Mutating a nanobody against cytidine deaminase

The site on this cytidine deaminase from Eubacteriales posed a mixed chemical problem. Its loops and helices presented aromatic rings, prolines and cysteines among acidic and basic side chains, so a binder had to cover nonpolar surface while leaving charges and backbone groups with a partner or with access to water.

Target sequence: MIKYPIKEAFEARKNAYAPYSNFKVGAALLCNDGSVYRGCNIENASYPITLCAERAALASAVSDGRRDFRAIVIVGGDDYCPPCGMCRQALSEFADSDFEIVLAKSESEVKVYKISELLPESFSLDK

Starting nanobody sequence: EVQLVESGGGVVQPGGSLRLSCVASRIPVFRADMAWYRQTPGNQRDWLATIAMYGATEYADSVKGRFTVSRDNAKNTVYLQMNSLRPEDTALYYCRDIINDYWGQGTLVTVSS

The predicted pose of the binder on its target:
């Protein structure tokens, strides 16, 4: 059973620099060996320069020589906070079929997706 | 809890156009799978269009080519551009955050001559 680094994602969110949106996001990237890399969003007035929490965590892990990732936990606001398109694309560069995206509202309220499930060009009407 | 507010409904003649807006207050719309639905009295809500968090769009066959979903990240708003409107498009229109399963209150569109 995988212990997702949900607490680490919430701690990372506290450091977010989000003066433009006021929407703070934290991420915790779990490596296959159990190591965790954190990230928070770093906004810029020029939006394309903004670094999302997920990409910050990925950059830290890759810069430390990591390549094998198991899951990423994302926390933002009071609701489930999915990755944006850029963050999802960046994660997919390193993700295998077992890589999980964990959206957390709290330590006990989570939704787990495989990265392929967040690729669909359509959605289910029956939820 | 995500709050979604639809607006832009009204009365329009057949062949006309309307642009509906859905303002989200809790989550950036580029981090949400947002969808539009409509409902006529006595019926279930019908899915119309989705704009996914990564920007891809999808449409029900009944509106494909006439309706366009888009978003404005700066205004945190999702739009439904409705063209070539028909009397059967008369309905209460809702936006929805699919992953969080939140709905707006709806905005009424009436298409009549």
């Amino acid at each position: 059973m995988i212990k997702y680094p949900i607490k680490e994602a919430f701690e990372a969110r506290k450091n977010a620099y989000a003066p433009y949106s006021n929407f703070k996001v934290g991420a915790a990237l779990l490596c296959n060996d159990g190591s965790v890399y954190r990230g928070c969003n770093i906004e810029n007035a020029s939006y394309p320069i903004t670094l999302c929490a997920e990409r910050a965590a990925l950059a830290s892990a890759v810069s430390d020589g990591r390549r094998d990732f198991r899951a990423i936990v994302i926390v933002g606001g009071d609701d489930y906070c999915p990755p944006c398109g850029m963050c999802r694309q960046a994660l997919s560069e390193f993700a295998d079929s077992d890589f999980e995206i964990v959206l957390a509202k709290s330590e006990s309220e989570v939704k787990v997706y495989k990265i392929s499930e967040l690729l669909p060009e359509s959605f289910s009407l029956d939820k | 809890e995500v709050q979604l507010v639809e607006s832009g409904g009204g009365v329009v003649q057949p062949g006309g156009s309307l642009r509906l807006s859905c303002v989200a207050s809790r989550i950036p719309v580029f981090r949400a799978d947002m969808a539009w639905y409509r409902q006529t009295p006595g019926n279930q809500r019908d899915w119309l269009a989705t704009i996914a968090m990564y920007g891809a769009t999808e449409y029900a066959d009944s509106v494909k080519g006439r309706f366009t979903v888009s978003r404005d990240n700066a205004k945190n708003t999702v739009y439904l551009q409705m063209n070539s409107l028909r009397p059967e498009d008369t309905a209460l229109y809702y936006c929805r955050d699919i992953i969080n399963d939140y709905w707006g209150q709806g905005t009424l569109v009436t298409v009549s001559s």

All structures and binding outcomes here were predicted by computation, and none was measured. Residues are numbered sequentially along each chain, without an antibody numbering scheme, and CDR1, CDR2 and CDR3 are the nanobody's binding loops. In each round, a script mutated the working design, meaning the best nanobody so far, and the variant was compared with it. Mutated positions always belong to the binder.

1. The first mutation was I to A at position 99 in CDR3, where isoleucine lay against target P82 and made a backbone hydrogen bond to target K111. The variant ranked lower and was dropped. It could not be placed reliably on the target, perhaps because alanine left too little nonpolar surface to seat the loop.

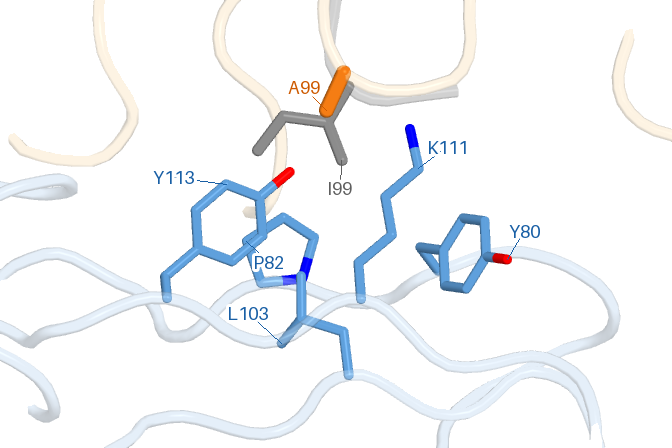
I to A at position 99 is overlaid on the earlier pose near target P82, K111 and Y113, with the old side chain gray, the new one orange and target residues blue. In every panel, a dashed line is a polar contact in that particular model; the text follows the consensus of the predictions, so the two can differ.

2. D to L at position 101 replaced a CDR3 aspartate that had no consistent contact with the target. Predicted binding was reduced, so the aspartate stayed. No dependable complex emerged, and the contacts did not explain the loss.

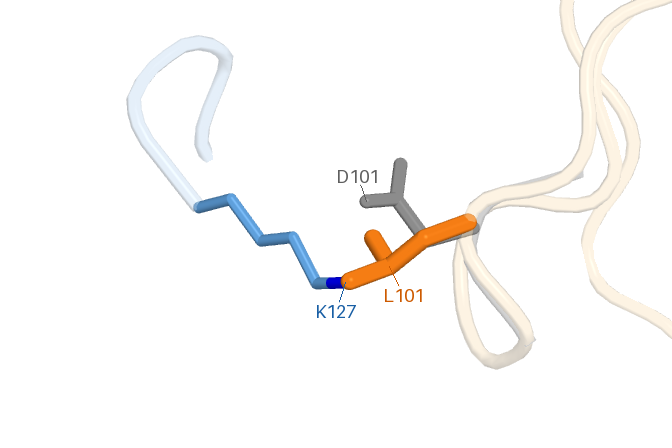
D to L at position 101 is overlaid on the earlier pose near target K127.

3. This round combined T to Y at position 50, Y to M at position 54 and Y to N at position 102. In CDR2, T50 had touched target F123 and Y54 target G85, while Y102 in CDR3 had hydrogen-bonded to target D79. The combination was inferior by the score and was discarded. Its binding geometry was uncertain, and no single mutation could be blamed.

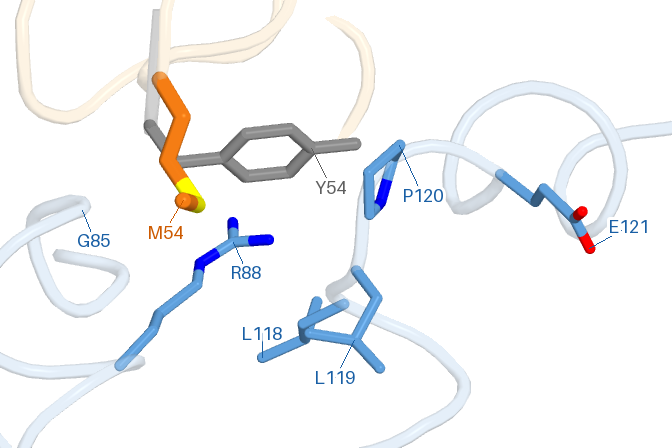
Y to M at position 54 is shown with target G85, L119 and P120.

4. Y to R at position 102 exchanged the tyrosine that rested on target D79 and hydrogen-bonded to it. Predicted binding was essentially unchanged, and the working design kept tyrosine. Arginine formed a salt bridge with target D79 but sat near the positive target K105, so attraction and repulsion may have cancelled.

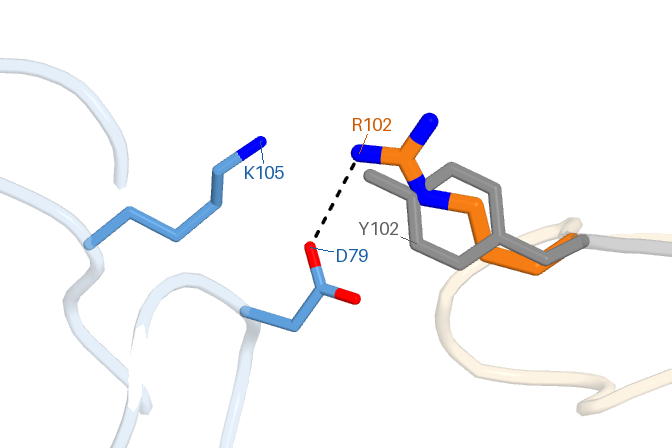
Y to R at position 102 is shown with target D79 and K105.

5. M to A at position 53 shortened a CDR2 side chain that only grazed target P82, P83, C84, G85 and L118. The variant ranked far higher and became the working design. Alanine lightly touched target P83, G85 and R88, and binder R31 gained a backbone hydrogen bond to target R88. Methionine's bulk had probably kept the neighbouring loop from settling against the target.

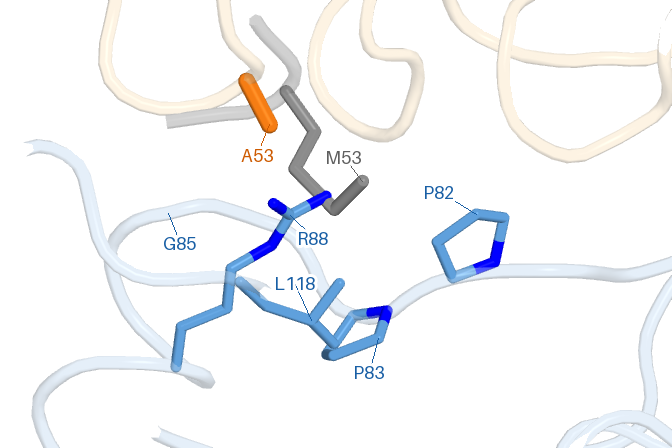
M to A at position 53 appears beside target P83, G85 and R88.

6. N to H at position 100 altered a CDR3 residue that lay against target Y80 and hydrogen-bonded to its backbone. Predicted binding was greatly reduced, and asparagine was retained. Histidine kept both interactions and added contact with target D79 and P82. Elsewhere, binder V2 lost its hold on target D79, while binder R26, A52 and R96 gained contacts. The ring may have shifted the fit unfavourably, though the contacts gave no clear cause.

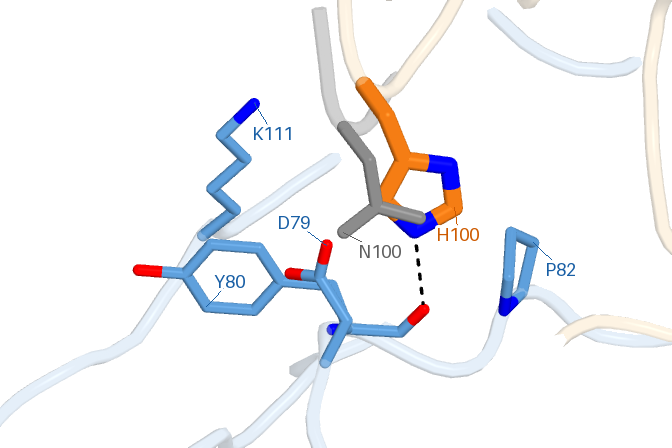
N to H at position 100 appears beside target D79, Y80 and P82.

7. I to Y at position 27 came with R to K at position 96 and I to L at position 99. In CDR1, I27 had brushed target F23, Y80 and P82. In CDR3, R96 had formed a salt bridge and a hydrogen bond with target D126, and I99 had covered target P82 and Y113. Far inferior by the score, the set was dropped. Y27 and L99 both found nonpolar contacts, but K96 had no steady partner. Losing target D126 was one possible cost, inseparable from the two changes in shape.

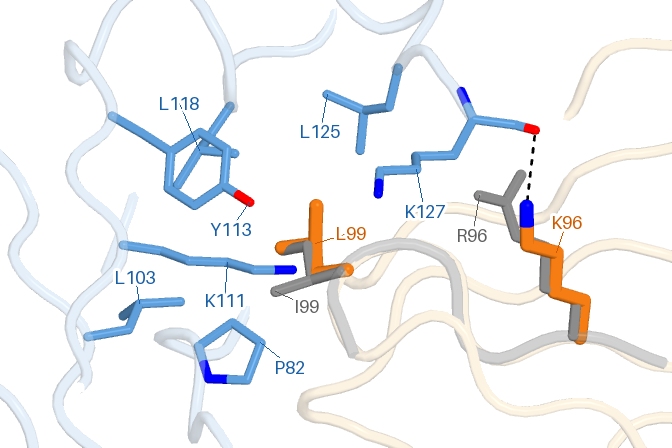
I to L at position 99 and R to K at position 96 are drawn with target P82, Y113, L118 and K127.

8. R to H at position 31 replaced a CDR1 arginine that lay along target V25, C81 and C84 and formed a salt bridge with target E54. It also hydrogen-bonded to the backbone of target P82 and, through its own backbone, to target R88. The variant ranked far lower and was set aside. Histidine touched target F23 and C81 and kept the P82 bond, but lost the links to target E54 and R88. It probably lacked the necessary reach and charge.

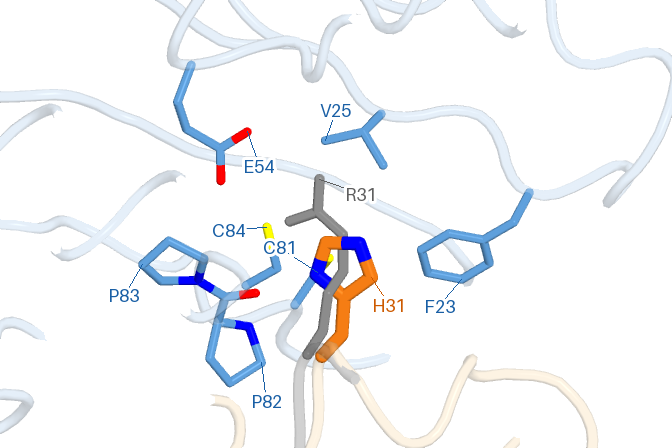
R to H at position 31 is shown among target F23, E54, C81 and P82.

9. The mutations were R to Y at position 26, I to L at position 27 and T to R at position 50. Both CDR1 residues had only skimmed the area around target F23, while T50 rested on target F123. Predicted binding was improved, and all three were carried forward. Y26 met target D79, L27 settled on target F23 and C81, and R50 added contact with target K127 and a hydrogen bond to the backbone of target L125. Together these gains apparently outweighed binder V2's loss of target D79.

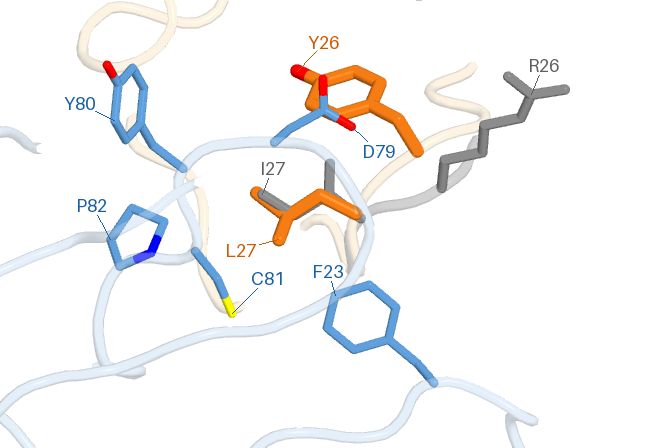
I to L at position 27 and R to Y at position 26 are drawn with target F23, D79 and C81.

10. CDR1 received P to I at position 28, R to H at position 31 and D to I at position 33. P28 had touched target F23, while R31 and D33 had formed salt bridges with target E54 and R88, respectively. The result was far inferior by the score and was not kept. No trustworthy pose was found, plausibly because both charge pairs were removed, although the proline could also have mattered.

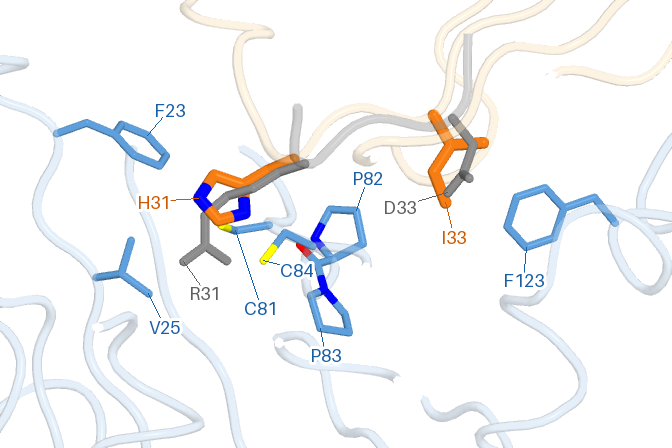
R to H at position 31 and D to I at position 33 appear with target V25, C81, C84 and F123.

11. R to I at position 50 was joined by R to E at position 96 and Y to R at position 102. R50 had engaged target F123, L125 and K127, R96 had grazed target D126 and K127, and Y102 had bonded to target D79. The variant ranked lower, leaving the working design in place. I50 kept only target F123, E96 had no stable contact, and R102 paired with target D79. Since that last mutation had been neutral in round 4, the other two were likelier causes.

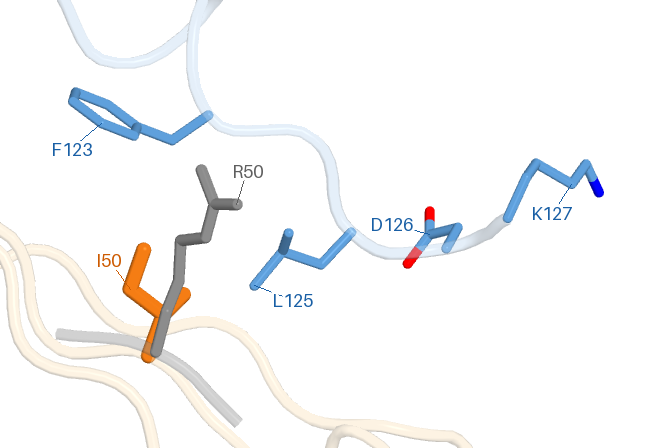
R to I at position 50 is shown with target F123, L125 and K127.

12. R to M at position 31 put a flexible, uncharged chain in place of the arginine paired with target E54. Predicted binding was sharply reduced, and arginine stayed. Methionine touched target F23 and C81 but made none of arginine's polar links. As with histidine, this suggested that nonpolar contact could not replace the charged group.

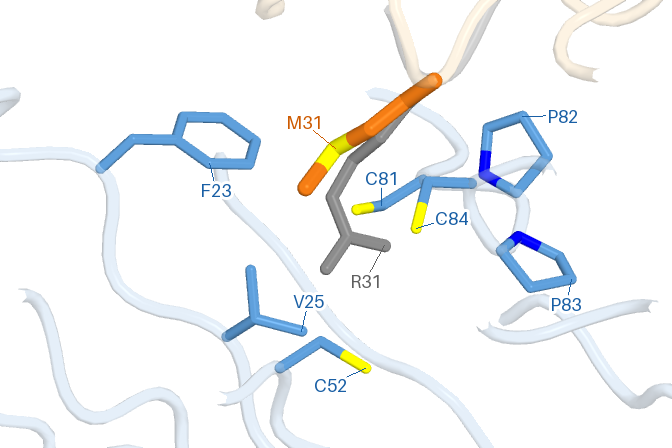
R to M at position 31 is shown among target F23, V25, C81 and C84.

13. This round introduced R to L at position 31, A to L at position 53 and I to F at position 99. R31 had paired with target E54, A53 had brushed target P83, G85 and R88, and I99 had covered target P82, Y113 and L125. The variant ranked far lower and was discarded. It had no reliable placement, which could have reflected the lost salt bridge, crowding by larger side chains, or both.

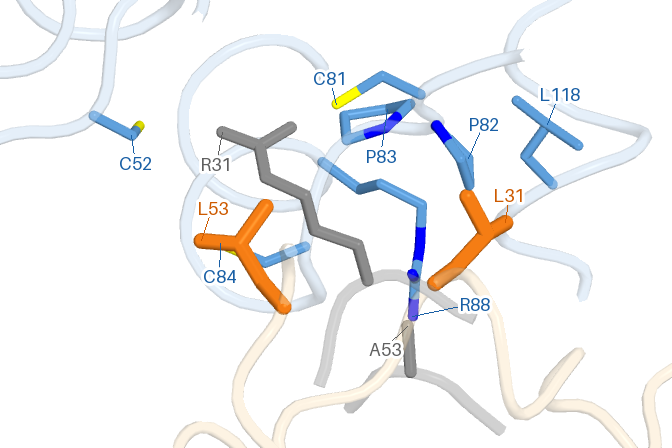
R to L at position 31 and A to L at position 53 appear with target C81, P83, C84 and R88.

14. Y to R at position 26, P to T at position 28 and R to T at position 50 were made together. Y26 had touched target D79, P28 target F23, and R50 target F123, L125 and K127. The set proved far inferior by the score and was dropped. R26 had no steady partner, T28 only skimmed target F23, and T50 kept only target F123. Binder L27 also lost its contacts, so a loosened CDR1 may have outweighed gains at binder A56 and R96.

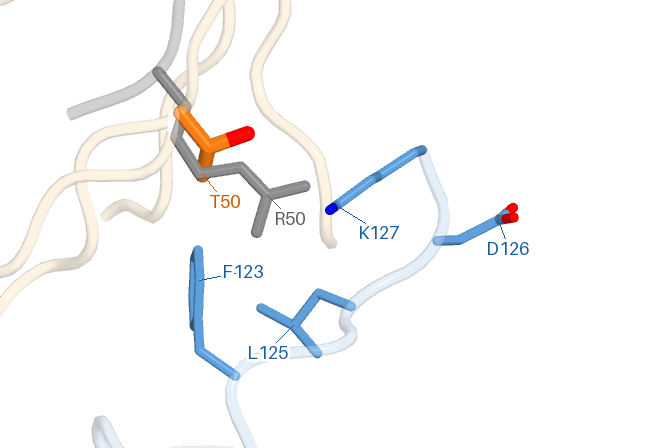
R to T at position 50 is drawn with target F123, L125 and K127.

15. P to G at position 28 accompanied F to L at position 30 and I to A at position 99. P28 had rested on target F23, F30 on target C84, and I99 on target P82, Y113 and L125. Predicted binding was greatly reduced, and none was adopted. The complex could not be modelled with confidence. Alanine at 99 had been unfavourable alone, and a more flexible CDR1 may have added to the cost.

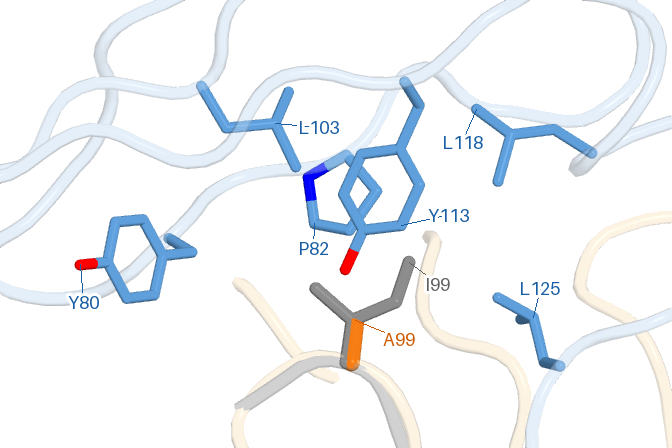
I to A at position 99 is overlaid on the earlier pose beside target P82, Y113 and L125.

16. The script made L to F at position 27, A to M at position 52 and I to V at position 99. L27 had contacted target F23 and C81, A52 in CDR2 target F123, and I99 target P82, Y113 and L125. The variant ranked lower and was not retained. F27 traded target C81 for P82, M52 left target F123 for glancing contacts, and V99 lost target L125. Any of these changes in nonpolar fit could have contributed.

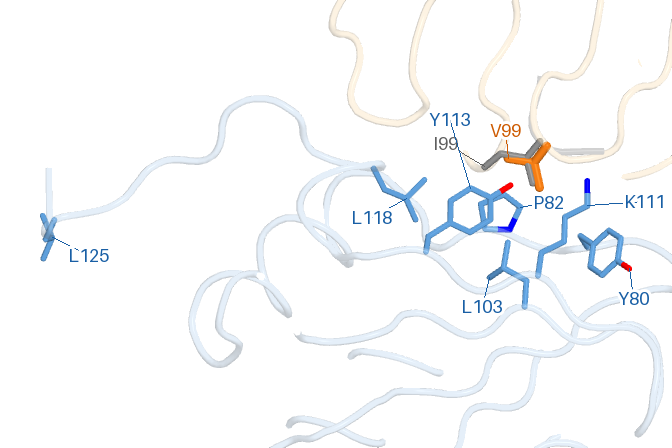
I to V at position 99 is shown with target P82, Y113 and L125.

17. F to Y at position 30 added a hydroxyl to the CDR1 ring lying on target C84. The variant ranked about level, so phenylalanine remained. Tyrosine made the same contact, and its hydroxyl apparently added nothing.

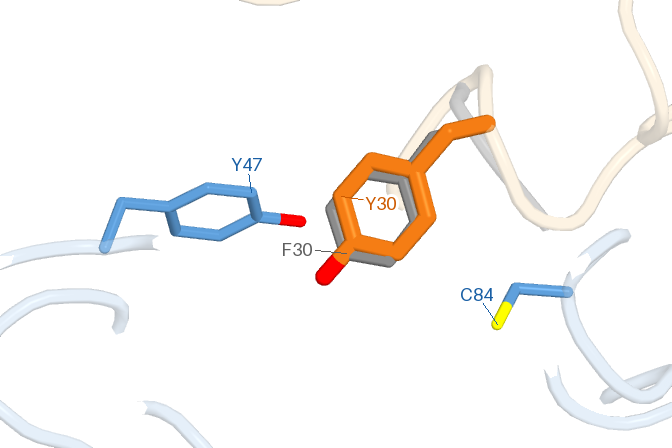
F to Y at position 30 appears beside target Y47 and C84.

18. Y to T at position 54 replaced a CDR2 ring that spanned target G85, L119 and P120. Superior by the score, this variant became the working design. Threonine touched only target G85, while binder A56 gained contact with target P120. The smaller residue may have let the loop sit more comfortably.

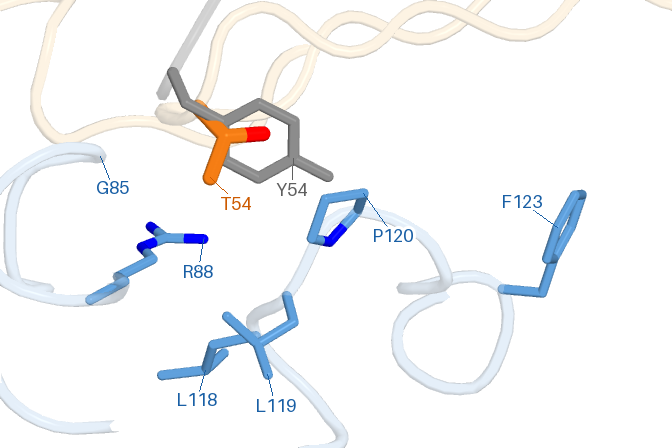
Y to T at position 54 is drawn with target G85, L119 and P120.

19. N to D at position 100 changed the amide that touched target Y80 and bonded to its backbone. Predicted binding was greatly reduced, and asparagine stayed. Aspartate kept those contacts in the model but placed a negative charge near target D79, making repulsion the likely cause.

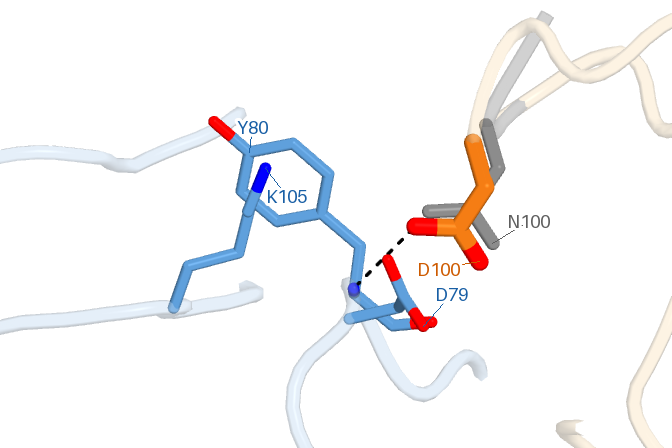
N to D at position 100 is shown with target D79, Y80 and K105.

The best design overall came from round 18. It carried Y26, L27, R50, A53 and T54, ranked far higher than the starting nanobody, and had a confidently predicted interface.

Final sequence: EVQLVESGGGVVQPGGSLRLSCVASYLPVFRADMAWYRQTPGNQRDWLARIAATGATEYADSVKGRFTVSRDNAKNTVYLQMNSLRPEDTALYYCRDIINDYWGQGTLVTVSS

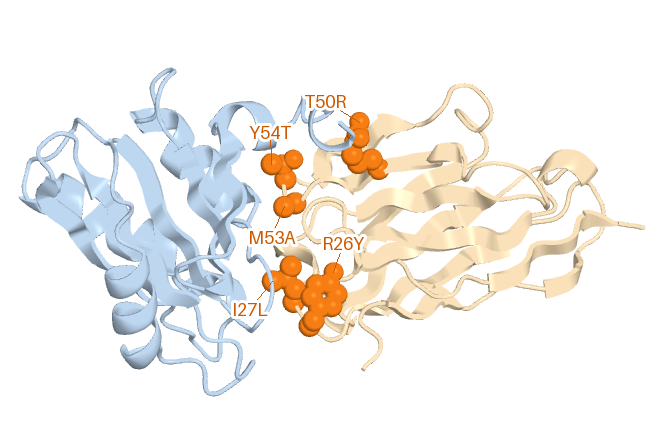
The final complex is shown with the target pale blue, the binder pale orange and the side chains that differ from the start as orange spheres.

Against this target, the predictions favored arginine at binder position 31, reaching target E54, and a small neutral amide at 100, against target Y80. They favored isoleucine at 99, over target P82, L103 and Y113, and small residues near target G85, with alanine at 53 and threonine at 54. Binder Y26, L27 and R50 were favored as a group, although R50 contacted only target F123 in the final model. Binder P28 on target F23 and binder D33 paired with target R88 were also part of the interface, but neither was tested alone. Position 30 accepted phenylalanine or tyrosine, and 102 accepted tyrosine or arginine. The predictions argued against losing the arginine at 31, a long side chain at 53, alanine at 99, histidine or aspartate at 100, and leucine at 101.